The target was a WYL domain-containing protein from Bacillaceae.

Target sequence: MNKLLLQSINQQKRLYIIYLSNTNQITKRMIRVIRINEDRVLAYCYFKQKFRIFKLENILAVEPVREHFGA

Starting nanobody binder (both chains numbered sequentially): DVQLVESGGGSVQAGGSLRLSCAASGKTFSIIVMGWFRQAPGKEREGVAAGFTSTGITYYADSVKGRFTVSLDNAENTVYLQMNSLKPEDTALYYCAALTEKGFLTSEEDAYDYWGQGTQVTVSS

All structures and outcomes described here were computed, so they are plausible predictions that no measurement has verified.

## Trial 1: Ile57 and Tyr112

Computationally, the binder carrying lysine in place of Ile57 and valine in place of Tyr112 bound less well than the starting design, which remained the reference. Ile57 in CDR2 had only grazed target Gln12, while Tyr112 in CDR3 had rested against target Phe51. The variant could not be placed reliably, and either edit might have been responsible.

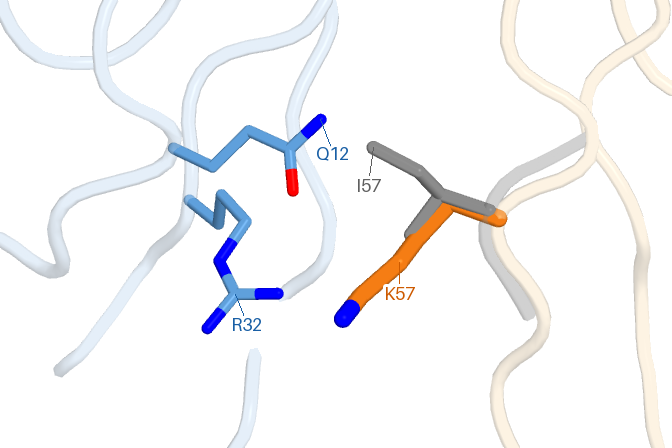
Lysine in place of Ile57 near target Gln12 and Arg32, with the old side chain gray, the new one orange and target residues blue. Throughout, dashed lines are the polar contacts of just the one model drawn; a bond that most other predictions lack is treated as absent in the text.

## Trial 2: Phe52

The variant with aspartate in place of Phe52 was predicted to gain affinity and became the reference. Both side chains at this CDR2 position packed against target Ile34, and binder Phe104 gained a backbone hydrogen bond to target Arg40. A smaller, more polar residue may have suited this spot beside target Arg35.

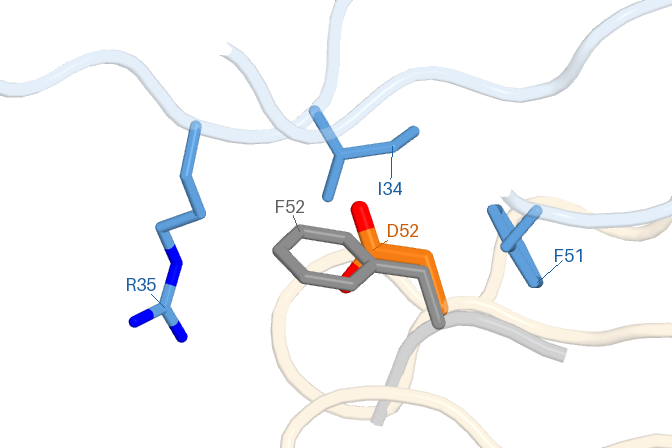
Aspartate in place of Phe52, with target Ile34, Arg35 and Phe51.

## Trial 3: Phe104

With serine in place of Phe104, the binder was predicted to bind far less strongly than the reference. This CDR3 phenylalanine had nestled among target Arg35, Asn37, Arg40, Val41, Leu42 and Ile53. No dependable pose emerged with serine, which was probably too small and polar to cover that surface.

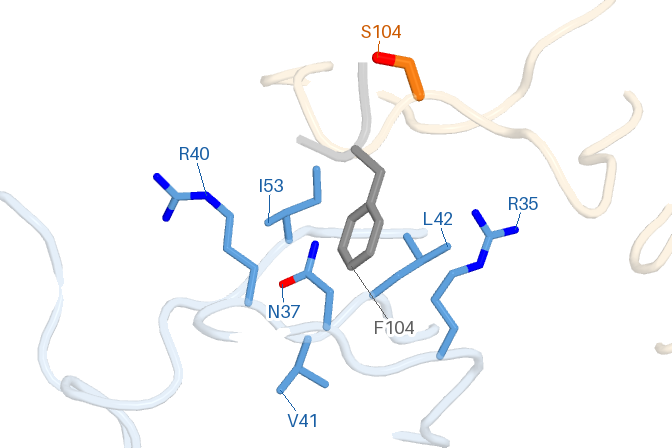
Serine in place of Phe104, with target Arg35, Asn37, Arg40, Val41, Leu42 and Ile53.

## Trial 4: Ser54 and Tyr59

Computationally, the binder carrying aspartate in place of Ser54 and valine in place of Tyr59 bound far worse than the reference. In CDR2, Ser54 had just brushed target Arg35, whereas Tyr59 had lain against target Arg32, Tyr44, Tyr46 and Phe51. The variant's placement was uncertain. Losing the broad ring was a plausible cause, though neither edit was tested alone.

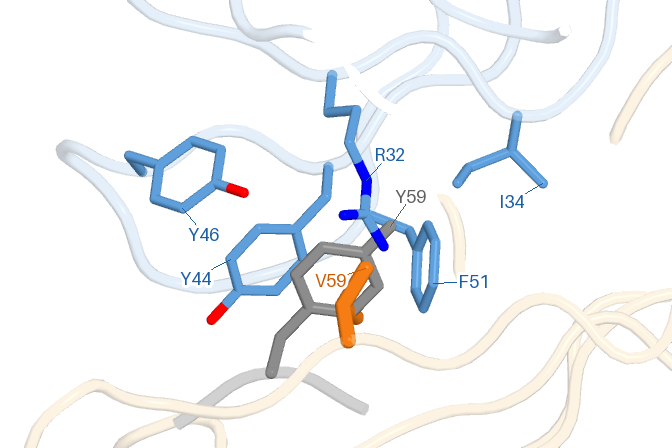
Valine in place of Tyr59, with target Arg32, Ile34, Tyr44, Tyr46 and Phe51.

## Trial 5: Asp52

The variant with threonine in place of Asp52 roughly kept its predicted affinity, and aspartate stayed. Threonine preserved the contact with target Ile34 and also reached target Phe51. This suggested that the earlier gain here had not required a negative charge.

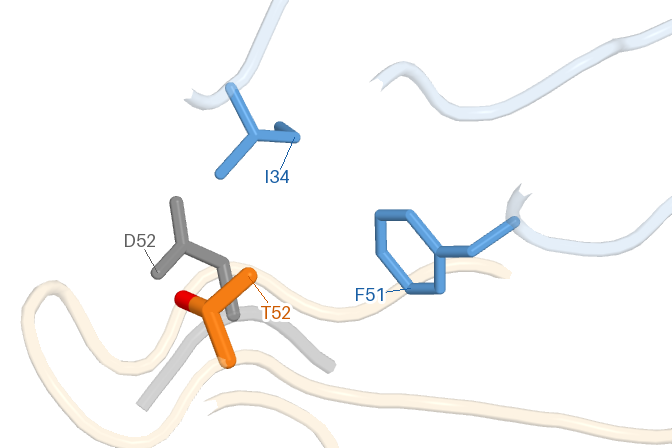
Threonine in place of Asp52, with target Ile34 and Phe51.

## Trial 6: Glu108

With aspartate in place of Glu108, modelled binding was far weaker than the reference's. The CDR3 glutamate had formed a salt bridge with target Lys55, and the variant found no convincing pose. Aspartate has the same charge but is one carbon shorter, so reach or loop shape may have mattered.

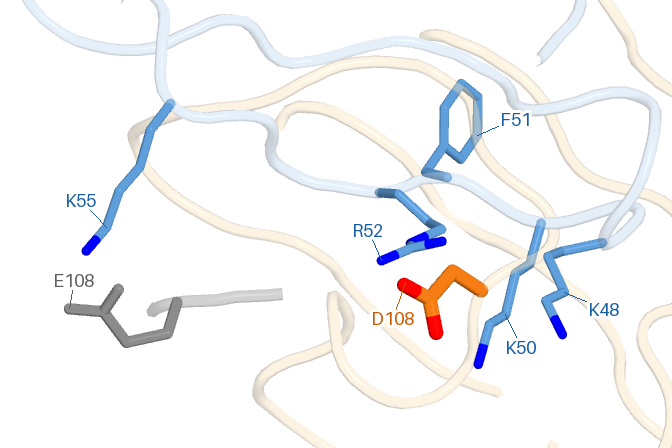
Aspartate in place of Glu108, laid onto the reference's pose, with target Lys48, Lys50, Phe51, Arg52 and Lys55.

## Trial 7: Ala50 and Tyr59

Computationally, the binder carrying methionine in place of Ala50 and glutamate in place of Tyr59 bound less well than the reference. Methionine in CDR2 kept alanine's contact with target Phe51 and added target Lys50. Glutamate formed a salt bridge with target Arg32 but lost target Tyr46, and binder Asp52 paired with target Arg35. The new charge pairs apparently did not offset packing lost elsewhere, including binder Leu99 against target Leu42.

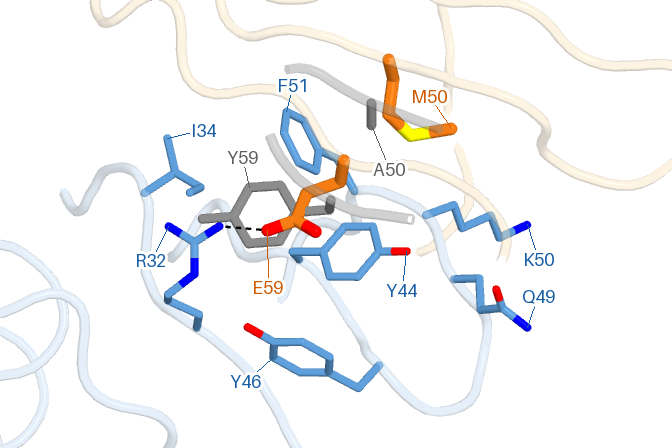
Glutamate in place of Tyr59 and methionine in place of Ala50, with target Arg32, Ile34, Tyr44, Tyr46, Gln49, Lys50 and Phe51.

## Trial 8: Val33 and Asp113

The variant with leucine in place of Val33 and tryptophan in place of Asp113 gained greatly in predicted affinity and became the reference. The longer CDR1 leucine kept valine's contact with target Phe51 and reached target Ile34. In CDR3, tryptophan also met that phenylalanine, where aspartate had made no lasting contact.

In the binder's framework, Phe37 shifted from target Lys50 to target Phe51, and Glu44 paired with that lysine. Binder Tyr59 left target Tyr44 and Tyr46. Fuller burial of the target's phenylalanine probably helped, though the edits could not be credited separately.

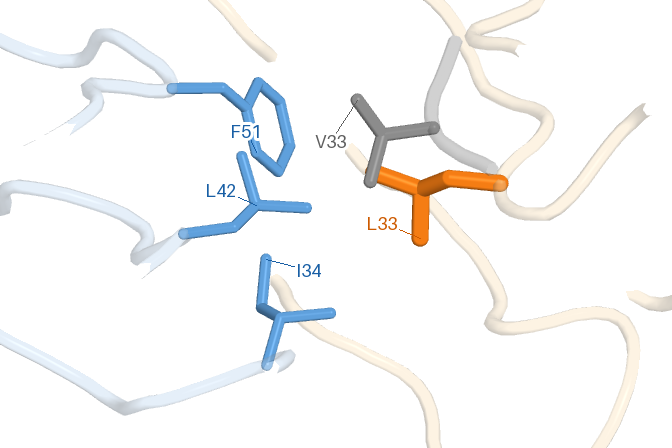
Leucine in place of Val33, with target Ile34, Leu42 and Phe51.

## Trial 9: Phe104

With lysine in place of Phe104, the binder was predicted to bind far less strongly than the reference. The ring had again covered the patch around target Leu42 and Ile53, and no trustworthy pose remained without it. Like serine, lysine lacks a broad nonpolar face, and it also brought positive charge toward the target's arginines.

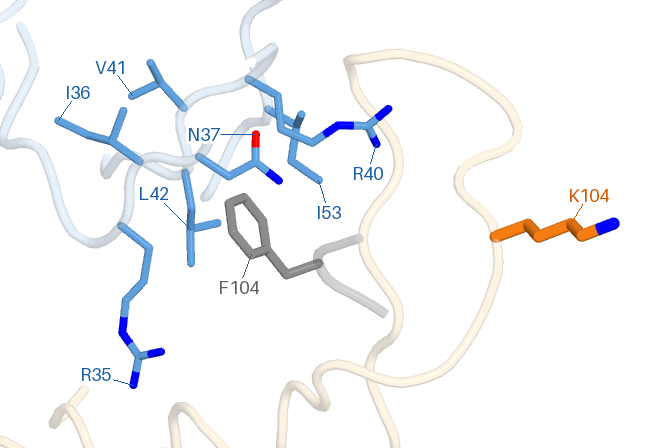
Lysine in place of Phe104, laid onto the reference's pose, with target Arg35, Ile36, Asn37, Arg40, Val41, Leu42 and Ile53.

## Trial 10: Phe29

Computationally, the binder carrying serine in place of Phe29 bound comparably to the reference, and the edit was not kept. Neither CDR1 side chain touched the target consistently. Binder Glu109 lost its salt bridge with target Arg52, without evident cost.

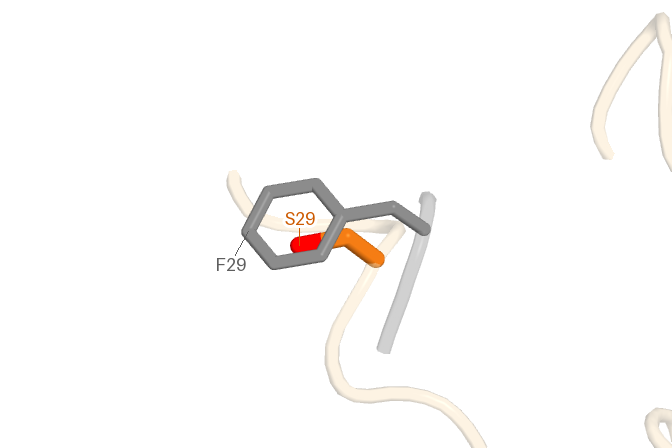
Serine in place of Phe29, with no target residue close enough to draw.

## Trial 11: Ser54, Gly103 and Ala111

The variant with glutamate in place of Ser54, aspartate in place of Gly103 and proline in place of Ala111 gained predicted affinity and became the reference. Glutamate turned a glancing contact with target Arg35 into a salt bridge. In CDR3, aspartate only skimmed target Ile53, as glycine had, while proline kept alanine's packing on that isoleucine and added target Phe51. Proline may also have stiffened the loop, but no edit was isolated.

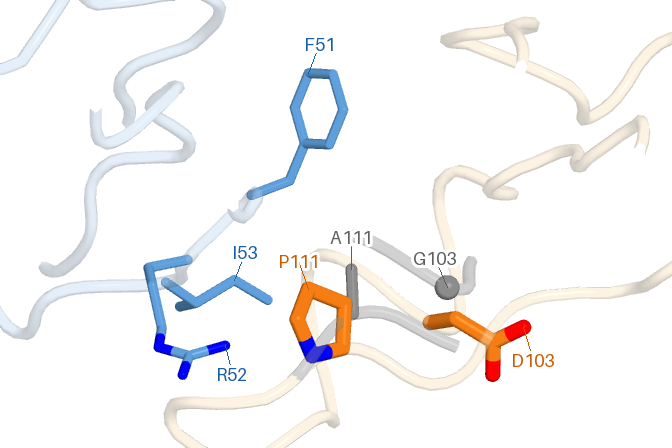
Proline in place of Ala111 and aspartate in place of Gly103, with target Phe51, Arg52 and Ile53.

## Trial 12: Asp52, Leu105 and Trp113

With valine in place of Asp52, serine in place of Leu105 and aspartate in place of Trp113, modelled binding was far weaker than the reference's. Valine touched target Ile34 but gave up the salt bridge that Asp52 had by then formed with target Arg35. Serine kept the CDR3 leucine's backbone hydrogen bond to target Arg40. Target Phe51 lost both the tryptophan and binder Phe37, and regaining binder Tyr59 apparently did not compensate.

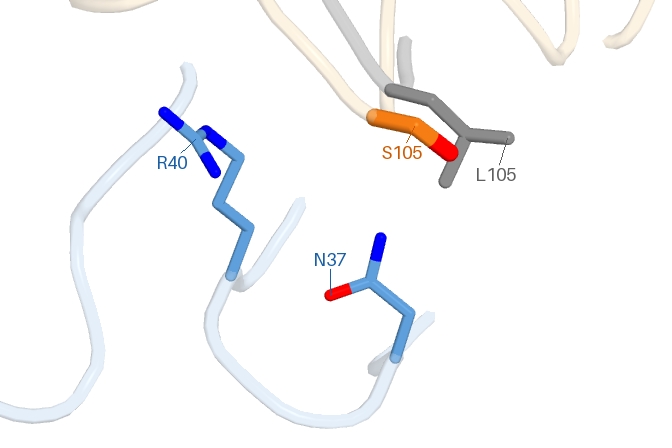
Serine in place of Leu105, with target Asn37 and Arg40.

## Trial 13: Leu105

Computationally, the binder carrying proline in place of Leu105 bound far worse than the reference. Leucine's backbone had hydrogen-bonded to target Arg40, and the variant had no reliable pose. Proline lacks an amide hydrogen and restricts the backbone, so it may have distorted this stretch of CDR3.

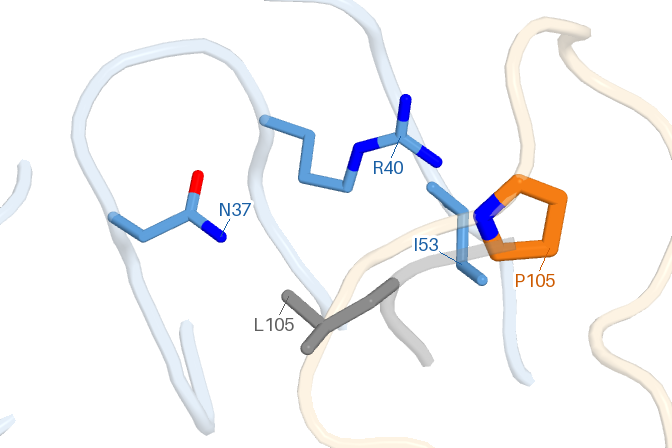
Proline in place of Leu105, laid onto the reference's pose, with target Asn37, Arg40 and Ile53.

## Trial 14: Ser107 and Asp110

The variant with proline in place of Ser107 and asparagine in place of Asp110 lost much of its predicted affinity. Proline gave up serine's backbone hydrogen bond to target Arg40, and neutral asparagine reduced a salt bridge with target Arg52 to a hydrogen bond. Binder Glu109 also lost its pairing with target Arg29. Together, the edits seemed to loosen CDR3's hold on these arginines.

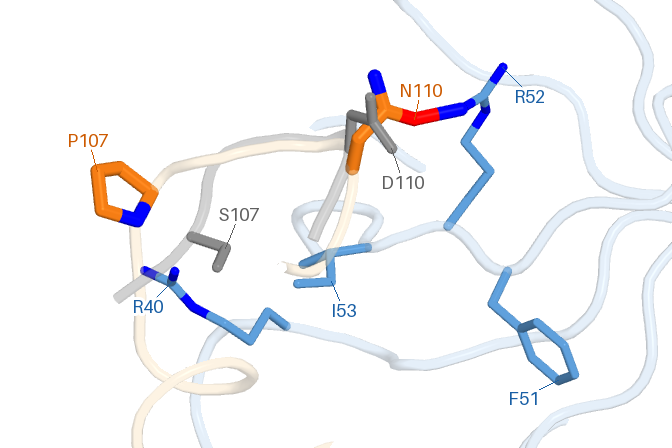
Asparagine in place of Asp110 and proline in place of Ser107, with target Arg40, Phe51, Arg52 and Ile53.

## Trial 15: Tyr59 and Ser107

With arginine in place of Tyr59 and valine in place of Ser107, the binder was predicted to bind far less strongly than the reference. Tyrosine had packed against target Arg32 and Ile34 and hydrogen-bonded to the backbone of target Val33. Arginine, perhaps repelled by target Arg32, merely grazed target Tyr44. Valine lost the backbone bond to target Arg40, so either edit could have contributed.

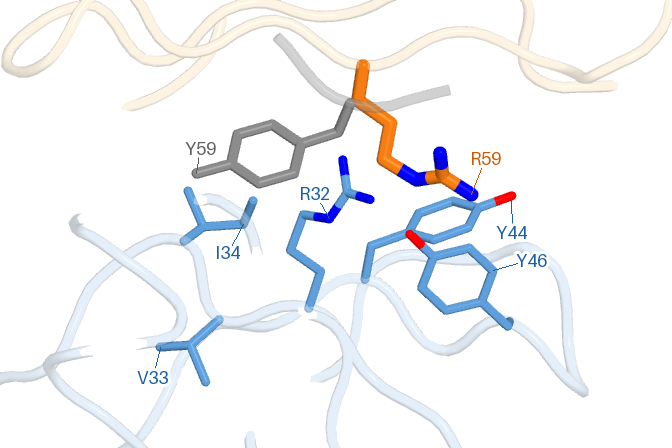
Arginine in place of Tyr59, with target Arg32, Val33, Ile34, Tyr44 and Tyr46.

## Trial 16: Ile32 and Thr106

Computationally, the binder carrying leucine in place of Ile32 and glutamate in place of Thr106 bound far worse than the reference. Leucine in CDR1 packed against target Arg35 as isoleucine had. Glutamate in CDR3 lost threonine's faint contact with target Arg40, and binder Phe104 slipped off target Val41. These small shifts did not explain so large a drop.

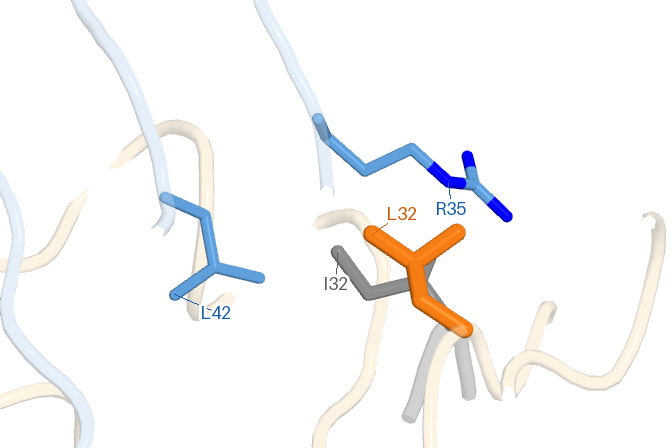
Leucine in place of Ile32, with target Arg35 and Leu42.

## Trial 17: Glu54

The variant with methionine in place of Glu54 roughly kept its predicted affinity, and glutamate stayed. Methionine lay against target Arg35 instead of forming a salt bridge. Arginine offers a nonpolar stem as well as a charged tip, so either kind of contact may have served.

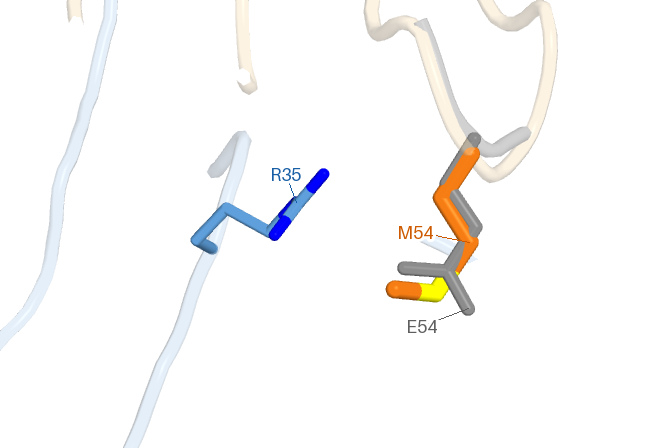
Methionine in place of Glu54, with target Arg35.

## Trial 18: Ile32 and Leu105

With lysine in place of Ile32 and methionine in place of Leu105, modelled binding was far weaker than the reference's. Lysine kept the packing against target Arg35 and added a backbone hydrogen bond to it, while methionine preserved the bond to target Arg40. Binder Glu109, however, lost its packing and salt bridge with target Arg52. Repulsion between the lysine and target Arg35 was possible, but the contacts left the cause unclear.

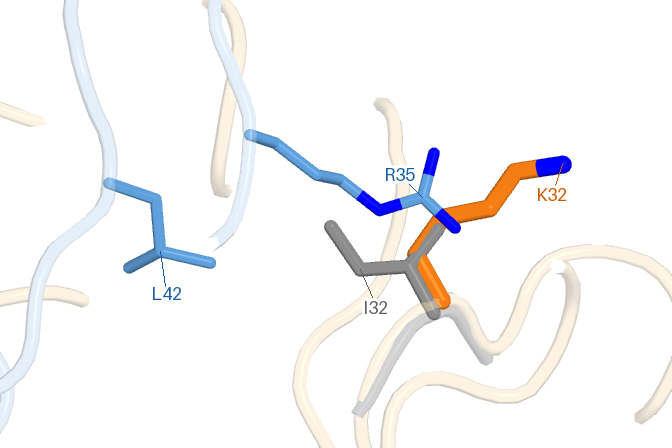
Lysine in place of Ile32, with target Arg35 and Leu42.

## The resulting design

The best design was the reference from trial 11, which was confidently placed and predicted to bind far better than the start. It carried the edits of trials 2, 8 and 11: Leu33, Asp52, Glu54, Asp103, Pro111 and Trp113.

Its sequence: DVQLVESGGGSVQAGGSLRLSCAASGKTFSIILMGWFRQAPGKEREGVAAGDTETGITYYADSVKGRFTVSLDNAENTVYLQMNSLKPEDTALYYCAALTEKDFLTSEEDPYWYWGQGTQVTVSS

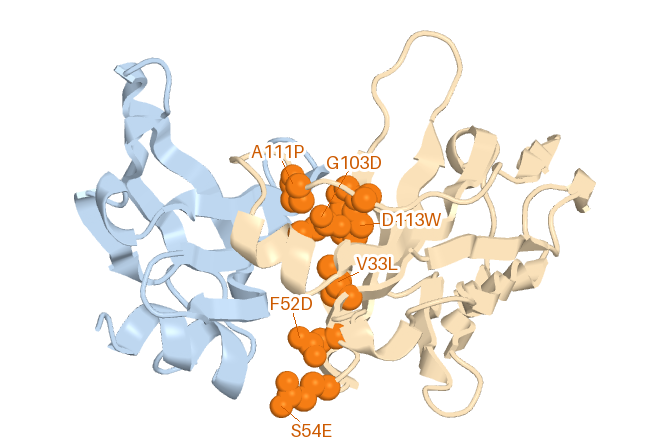
The final complex, with the target pale blue, the binder pale orange and side chains that differ from the start as orange spheres.

The predictions favored nonpolar cover for two patches on the target's strands. Target Phe51 was surrounded by binder Leu33, Phe37, Ala50, Pro111 and Trp113. The patch around target Leu42 and Ile53 was best served by the aromatic ring of binder Phe104. Binder Tyr59 supplied another ring against target Arg32 and Ile34, and every variant replacing it fared worse, though always alongside another edit.

Around this packing, the predictions favored acidic partners for the target's basic residues: binder Glu109 and Asp110 for target Arg52, and binder Glu44 for target Lys50. Binder position 108 preferred glutamate to aspartate. Charge seemed more negotiable near target Arg35, where the binder tolerated threonine at 52 or methionine at 54.

The predictions argued against serine or lysine at binder position 104, and against disturbing the backbone at 105 and 107 that held target Arg40, notably with proline. Every variant that added a lysine or arginine facing this basic surface also lost predicted affinity, although most carried a second edit.